# A minibinder against a bacterial heptose phosphatase

The target is a bacterial D,D-heptose 1,7-bisphosphate phosphatase, and the starting design is a helical minibinder of 72 residues.

Target: MKKPCAFLDRDGVINVDHDYVHLPEQLEFIPTAPEAIRWLNENGYLVVVVTNQSGIARGKFTQEQFYRFTEYLDERLAEHGAHIDATYHCPYHPDGIVPEFTMESQLRKPAPGMLLKAMAEHPIEVRGSFLIGDNVRDVSAAERAGIPGYLFLEGELRPFVESIAARVGR

Starting design: RLKLENEEDTDKAMNKAVAVGDWADDPEAVEGLKDYLKEFSKEDLEYLVKKLAKYSQRYADFLKKVVDKVLQ

Folding the sequences together gives this model.
Amino acid sequence: MKKPCAFLDRDGVINVDHDYVHLPEQLEFIPTAPEAIRWLNENGYLVVVVTNQSGIARGKFTQEQFYRFTEYLDERLAEHGAHIDATYHCPYHPDGIVPEFTMESQLRKPAPGMLLKAMAEHPIEVRGSFLIGDNVRDVSAAERAGIPGYLFLEGELRPFVESIAARVGR
Amino acid sequence: RLKLENEEDTDKAMNKAVAVGDWADDPEAVEGLKDYLKEFSKEDLEYLVKKLAKYSQRYADFLKKVVDKVLQ
Repeated sequence: MKKPCAFLDRDGVINVDHDYVHLPEQLEFIPTAPEAIRWLNENGYLVVVVTNQSGIARGKFTQEQFYRFTEYLDERLAEHGAHIDATYHCPYHPDGIVPEFTMESQLRKPAPGMLLKAMAEHPIEVRGSFLIGDNVRDVSAAERAGIPGYLFLEGELRPFVESIAARVGR
Repeated sequence: RLKLENEEDTDKAMNKAVAVGDWADDPEAVEGLKDYLKEFSKEDLEYLVKKLAKYSQRYADFLKKVVDKVLQ
């Protein structure tokens, strides 16, 4: 059965953006972010992370470090009764220094590639789906993928998520 | 007096405009955006609209309407 999806940026939405976050000790949750994800889990949404990780192309950390941080993040969320159904990242950037990852990619927001890939790979009902990010590039990617995008700039994530869900469900 | 000196300042201004655009039916939010934009020169405001259009014409159109009122 298809379900609406809440697409979430990671840095600045789930965790505080400390520039190139990739280590467990760098994890600091945005206020009520685990509770927001739990709310989505309990209210019929798939929760999918879509995150640009240009630090990989720029040599700041490795793809393996990204995967280990993602596992750590998932475990910390599980302690709050919350889960992410899938995580998509873009390791590419045209101005990188790691040759394997130095290129243009349709995965990198504002291009919609990560969202479209998730829509192809999961039973996502586009109607009622939305994206939350902290940068206009996130909203642009959402629009290009055919769903509304919303900017979260400050405050607590859970009430923000609830207000958006109420808005899109009308 | 504010000025769009670098990419970070431009991103902040664009993000604020987009955030308010999501709540354009809230007159207090729109008025707050107008007050914020009054701090920029005409040249910076026109640049901001053009820059935002590269990401989303819908939000650029919204921003243009607000900028026009600030500049009148």

Every structure and outcome here comes from computation, with nothing measured at the bench.

Residues numbered above 100 belong to the target, and the rest to the binder. The binder's helix 1 runs from a salt bridge between D11 and R137, past N15 and V18, to D22 beside the target strand carrying Y150 and L151. In the following loop, W23 rests against R167. From helices 3 and 4, Y55 and Y59 cover the target helix spanning V136 to R144, while S56 and R58 engage E143.

Each variant is compared with the parent sequence, the best design so far.

## Helix 1 and the tyrosines

Problem: What does K16I, in helix 1, do?

Solution: It performs on a par with the parent in silico and is not kept. K16 only grazes target L153, and isoleucine finds no lasting contact, so the position seems peripheral. A hydrogen bond from the K54 backbone to target R144 appears without evident benefit.

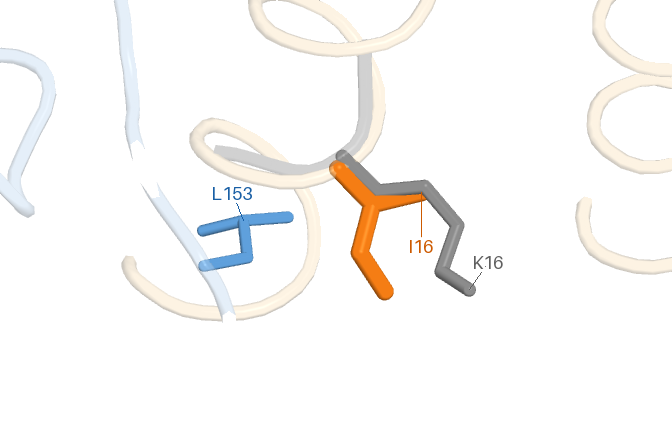
K16I near target L153, with the old side chain gray, the new one orange and target residues blue. Each close-up shows one of several predicted models, with close polar atoms joined by dashes; only those that persist from model to model count as bonds in the text.

Problem: How does Y59W fare in helix 4?

Solution: The variant underperforms in silico. Y59 sits against target V139, whereas tryptophan merely brushes V139 and E143. The larger ring probably cannot settle into the same place.

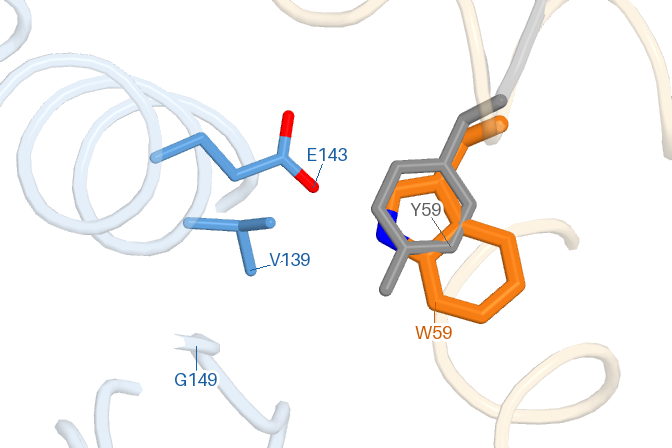
Y59W with target V139, E143 and G149.

Problem: What happens when D22E accompanies Y55F?

Solution: The pair ties with the parent, which stays. E22 preserves the Y150 contact and the backbone hydrogen bond to R167. F55 loses tyrosine's hydrogen bond to R137 but still lies against target P110, V136, R137 and S140. The hydroxyl looks dispensable, though neither mutation is tested alone.

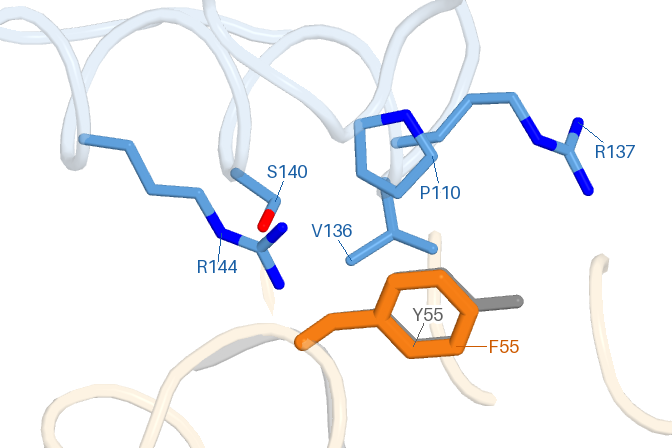
Y55F among target P110, V136, R137 and S140.

## Around target N135 and R137

Problem: What comes of D11E, in helix 1?

Solution: It outperforms the parent in silico and replaces it. Glutamate keeps the salt bridge to target R137 and adds a hydrogen bond to N135, plausibly because its extra methylene extends its reach. The K54 bond to R144 also forms, but it appeared in both earlier ties, making it a less likely explanation.

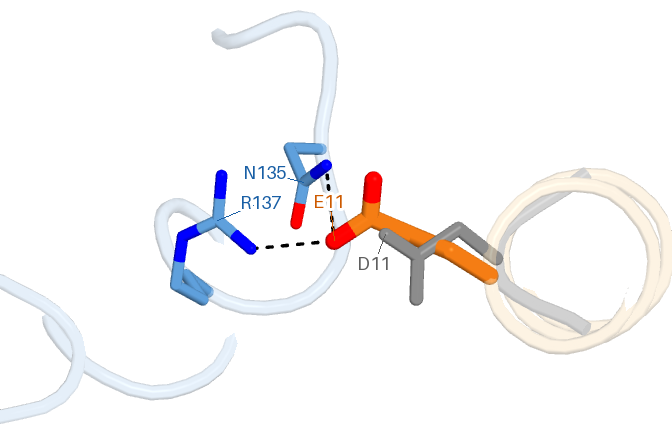
D11E with target N135 and R137.

Problem: How do E11I and Y59V work together?

Solution: They underperform by a wide margin. Isoleucine can form neither the salt bridge nor the hydrogen bond and only skims N135 and R137, while V59 loses hold of target V139. A new hydrogen bond from D22 to the L151 backbone does not compensate. Either mutation could be responsible.

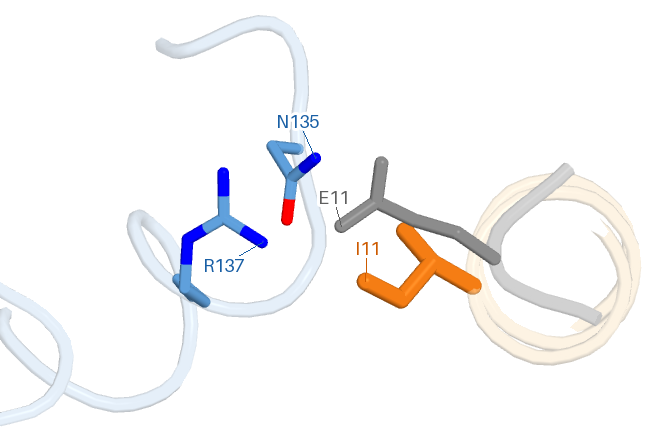
E11I with target N135 and R137.

## The binder's loops

Problem: Does L2K, near the N-terminus, matter?

Solution: The computed outcome is essentially unchanged, and L2 stays. Neither side chain makes steady contact with the target, so the added charge has no obvious partner.

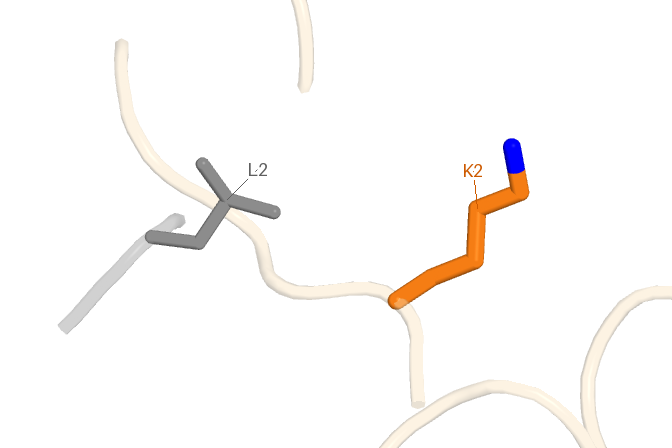
L2K, with the old binder laid onto the new pose and no target residue close enough to draw.

Problem: What does W23Y do in the loop after helix 1?

Solution: This variant outperforms the parent in silico, and Y23 is carried forward alongside E11. Tryptophan leans on target R167, while tyrosine hardly reaches it. The contacts do not explain the gain.

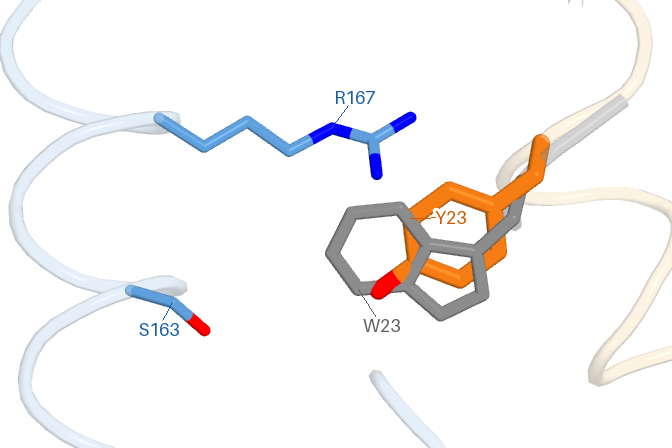
W23Y with target S163 and R167.

## Position 15 and its surroundings

Problem: What follows from N15Q in helix 1 plus L52Y in helix 3?

Solution: The combination falls far behind the parent. N15 had nestled against target N135 and L151 and hydrogen-bonded to the V136 backbone, with L52 at the fringe of V136. The variant has no reliably predicted placement. Both side chains grow, so crowding is possible, but their effects cannot be separated.

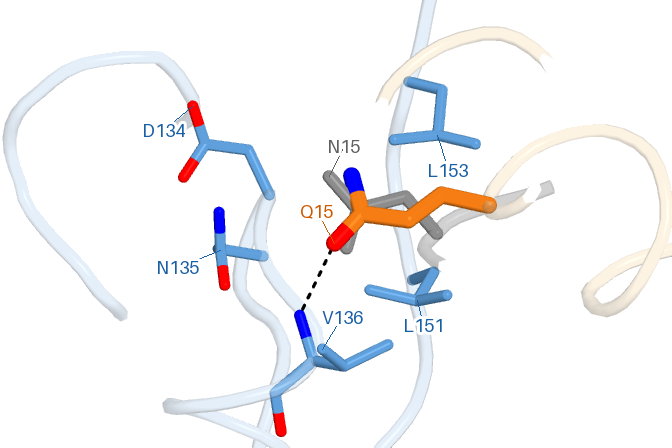
N15Q with target N135, V136 and L151.

Problem: How about N15F with Y59S?

Solution: This pair also underperforms severely, and the model cannot place the binder with confidence. Phenylalanine has no amide to bond with the V136 backbone, and serine lacks the ring that covered V139. Either loss might unseat the binder.

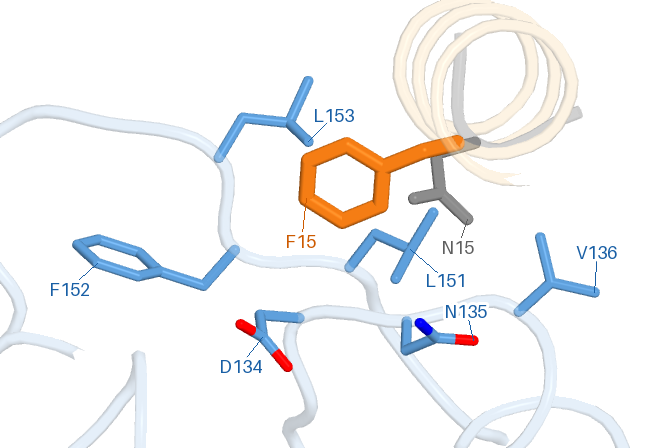
N15F with target N135, V136 and L151.

Problem: What does N15L do alone?

Solution: It greatly underperforms in silico, so N15 stays. Leucine is close to asparagine in size and contacts target N135, V136 and L151, but the hydrogen bond to the V136 backbone is gone. That bond probably matters: covering a polar backbone group without offering it a partner is costly.

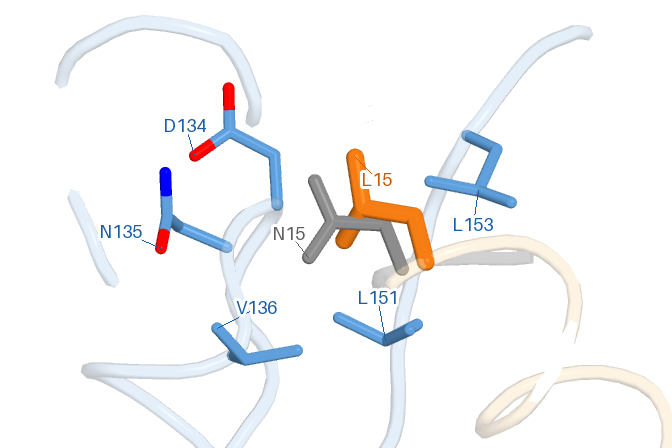
N15L with target N135, V136 and L151.

## Facing the target helix

Problem: What is the effect of Y55V in helix 3 with R58Y in helix 4?

Solution: The variant does far worse than the parent and yields no dependable pose. It removes both the ring spanning target P110, V136, R137 and S140 and the positive charge paired with E143, so the cause is ambiguous.

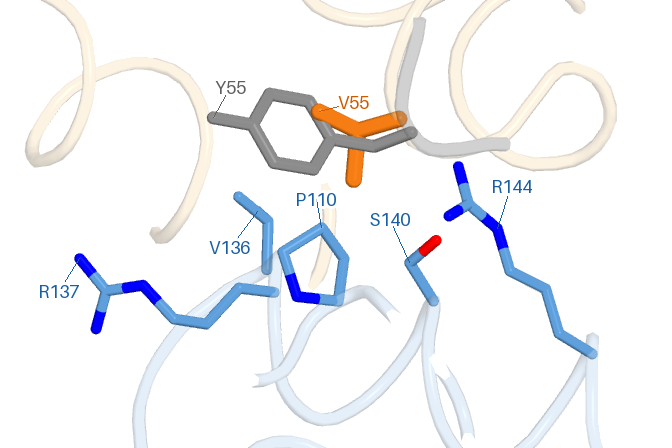
Y55V, from the double mutant, with target P110, V136, R137 and S140.

Problem: And Y55V by itself?

Solution: Valine alone is enough to underperform heavily. It contacts target V139 and S140 but gives up P110, V136, R137 and the backbone hydrogen bond to S140. K54 also loses R144 and Y59 loses V139, though D22 gains a salt bridge to R167. Given the earlier tie with F55, a broad aromatic ring seems to seat this side of the binder.

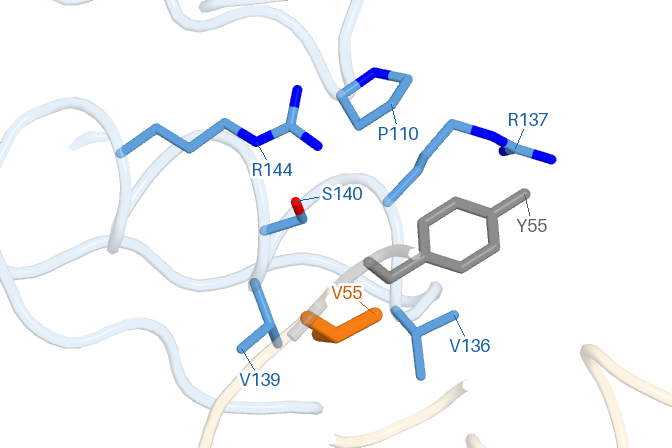
Y55V alone, with target P110, V136, R137, V139 and S140.

## The target strand and the E143 edge

Problem: What happens with D22Q and Y23W, where helix 1 ends?

Solution: Together they outperform the parent in silico, and both are kept. Q22 retains target Y150 and trades the backbone bond to R167 for contact with L151 and a hydrogen bond to its backbone. W23 now lies against Y150, F160 and R167, where tyrosine only grazed R167. Since tryptophan did worse than tyrosine beside D22, its value may depend on its neighbor.

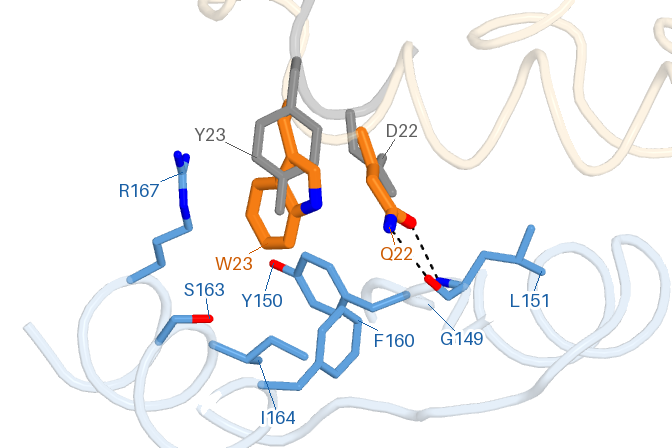
D22Q and Y23W with target Y150, L151, F160 and R167.

Problem: How do K54L and R58K, in helices 3 and 4, compare with the parent?

Solution: They come out about level and are not adopted. Position 54 bonds to target R144 through its backbone, which leucine does equally. K58 lets the E143 salt bridge fade to a glancing contact, suggesting that the bridge is not essential.

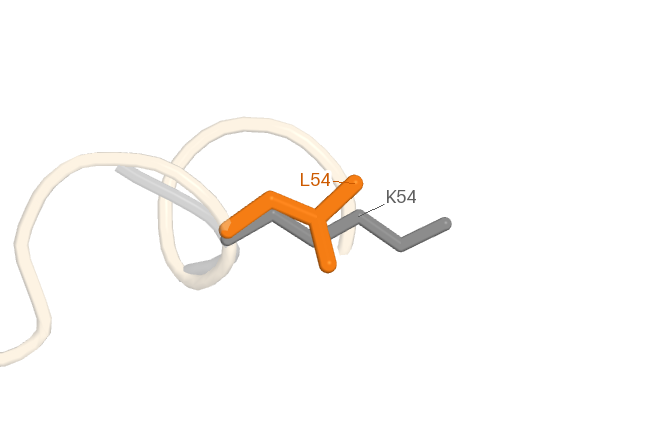
K54L, with no target residue close enough to draw.

Problem: What results from Q22E with S56E, in the loop after helix 3?

Solution: The variant underperforms badly, with no trustworthy placement. Glutamate lacks the amide donor that Q22 offers the L151 backbone, and E56 puts a negative charge where serine hydrogen-bonded to target E143. Repulsion is plausible, but neither mutation is isolated.

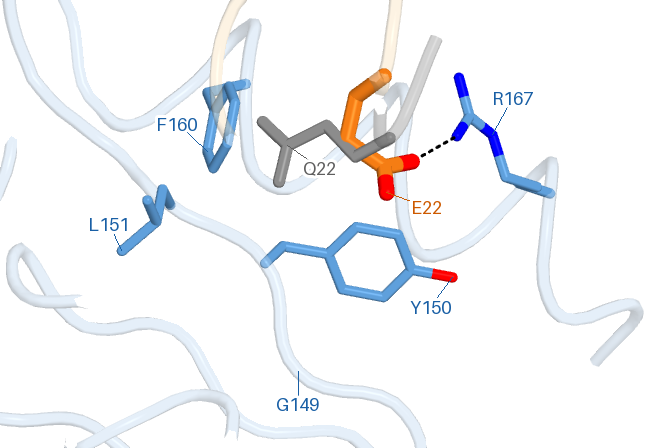
Q22E with target Y150, L151, F160 and R167.

Problem: What does Q22N do?

Solution: It underperforms in silico, so Q22 remains. Asparagine keeps the Y150 contact and the hydrogen bond to the L151 backbone but no longer nestles against L151, and W23 loses Y150. Glutamine's length apparently helps both residues fit.

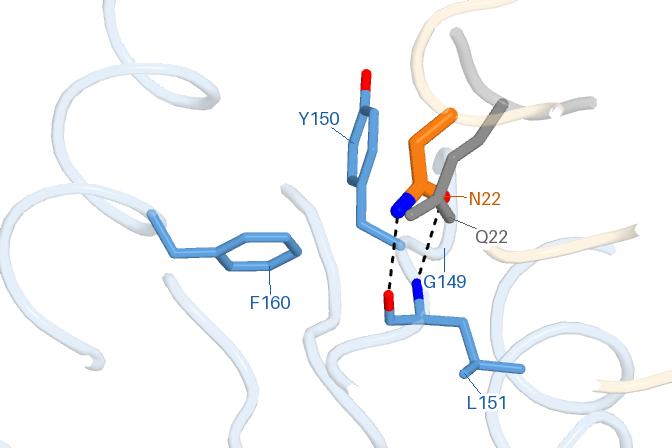
Q22N with target Y150, L151 and F160.

## What this target wants

The best design carries D11E and D22Q, with position 23 back at tryptophan. It far outperforms the start in silico, and its interface is confidently predicted.

Final design: RLKLENEEDTEKAMNKAVAVGQWADDPEAVEGLKDYLKEFSKEDLEYLVKKLAKYSQRYADFLKKVVDKVLQ

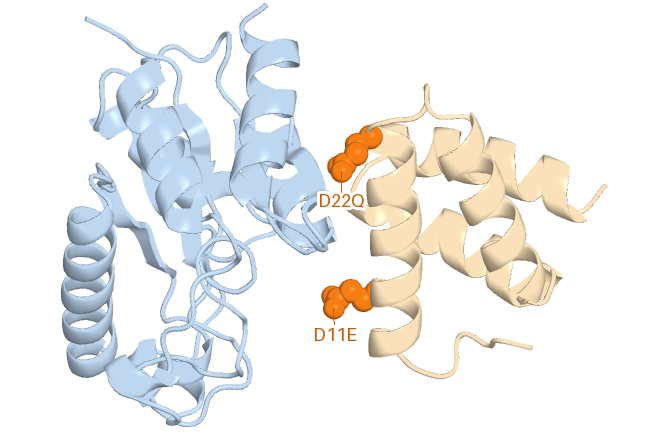
The final complex, with the target pale blue, the binder pale orange and side chains that differ from the start as orange spheres.

Along helix 1, the predictions favor polar side chains of the right length: glutamate at 11 for target N135 and R137, asparagine at 15 for the V136 backbone, and glutamine at 22 for Y150 and L151. V18 and A19 supply nonpolar contact with L151 and L153.

They also favor aromatic rings: tyrosine, or perhaps phenylalanine, at 55 across P110 and the target helix, tyrosine at 59 against V139, and, alongside Q22, tryptophan at 23 against Y150, F160 and R167. Positions 2 and 16 appear tolerant, as do 54 and 58 in the one pairing that tests K54L and R58K.

The predictions argue against leucine at 15, valine at 55, tryptophan at 59 and asparagine at 22. On the weaker evidence of paired mutations, also avoid bulkier residues at 15, a nonpolar residue at 11, small side chains at 59, and an acid at 56 facing target E143.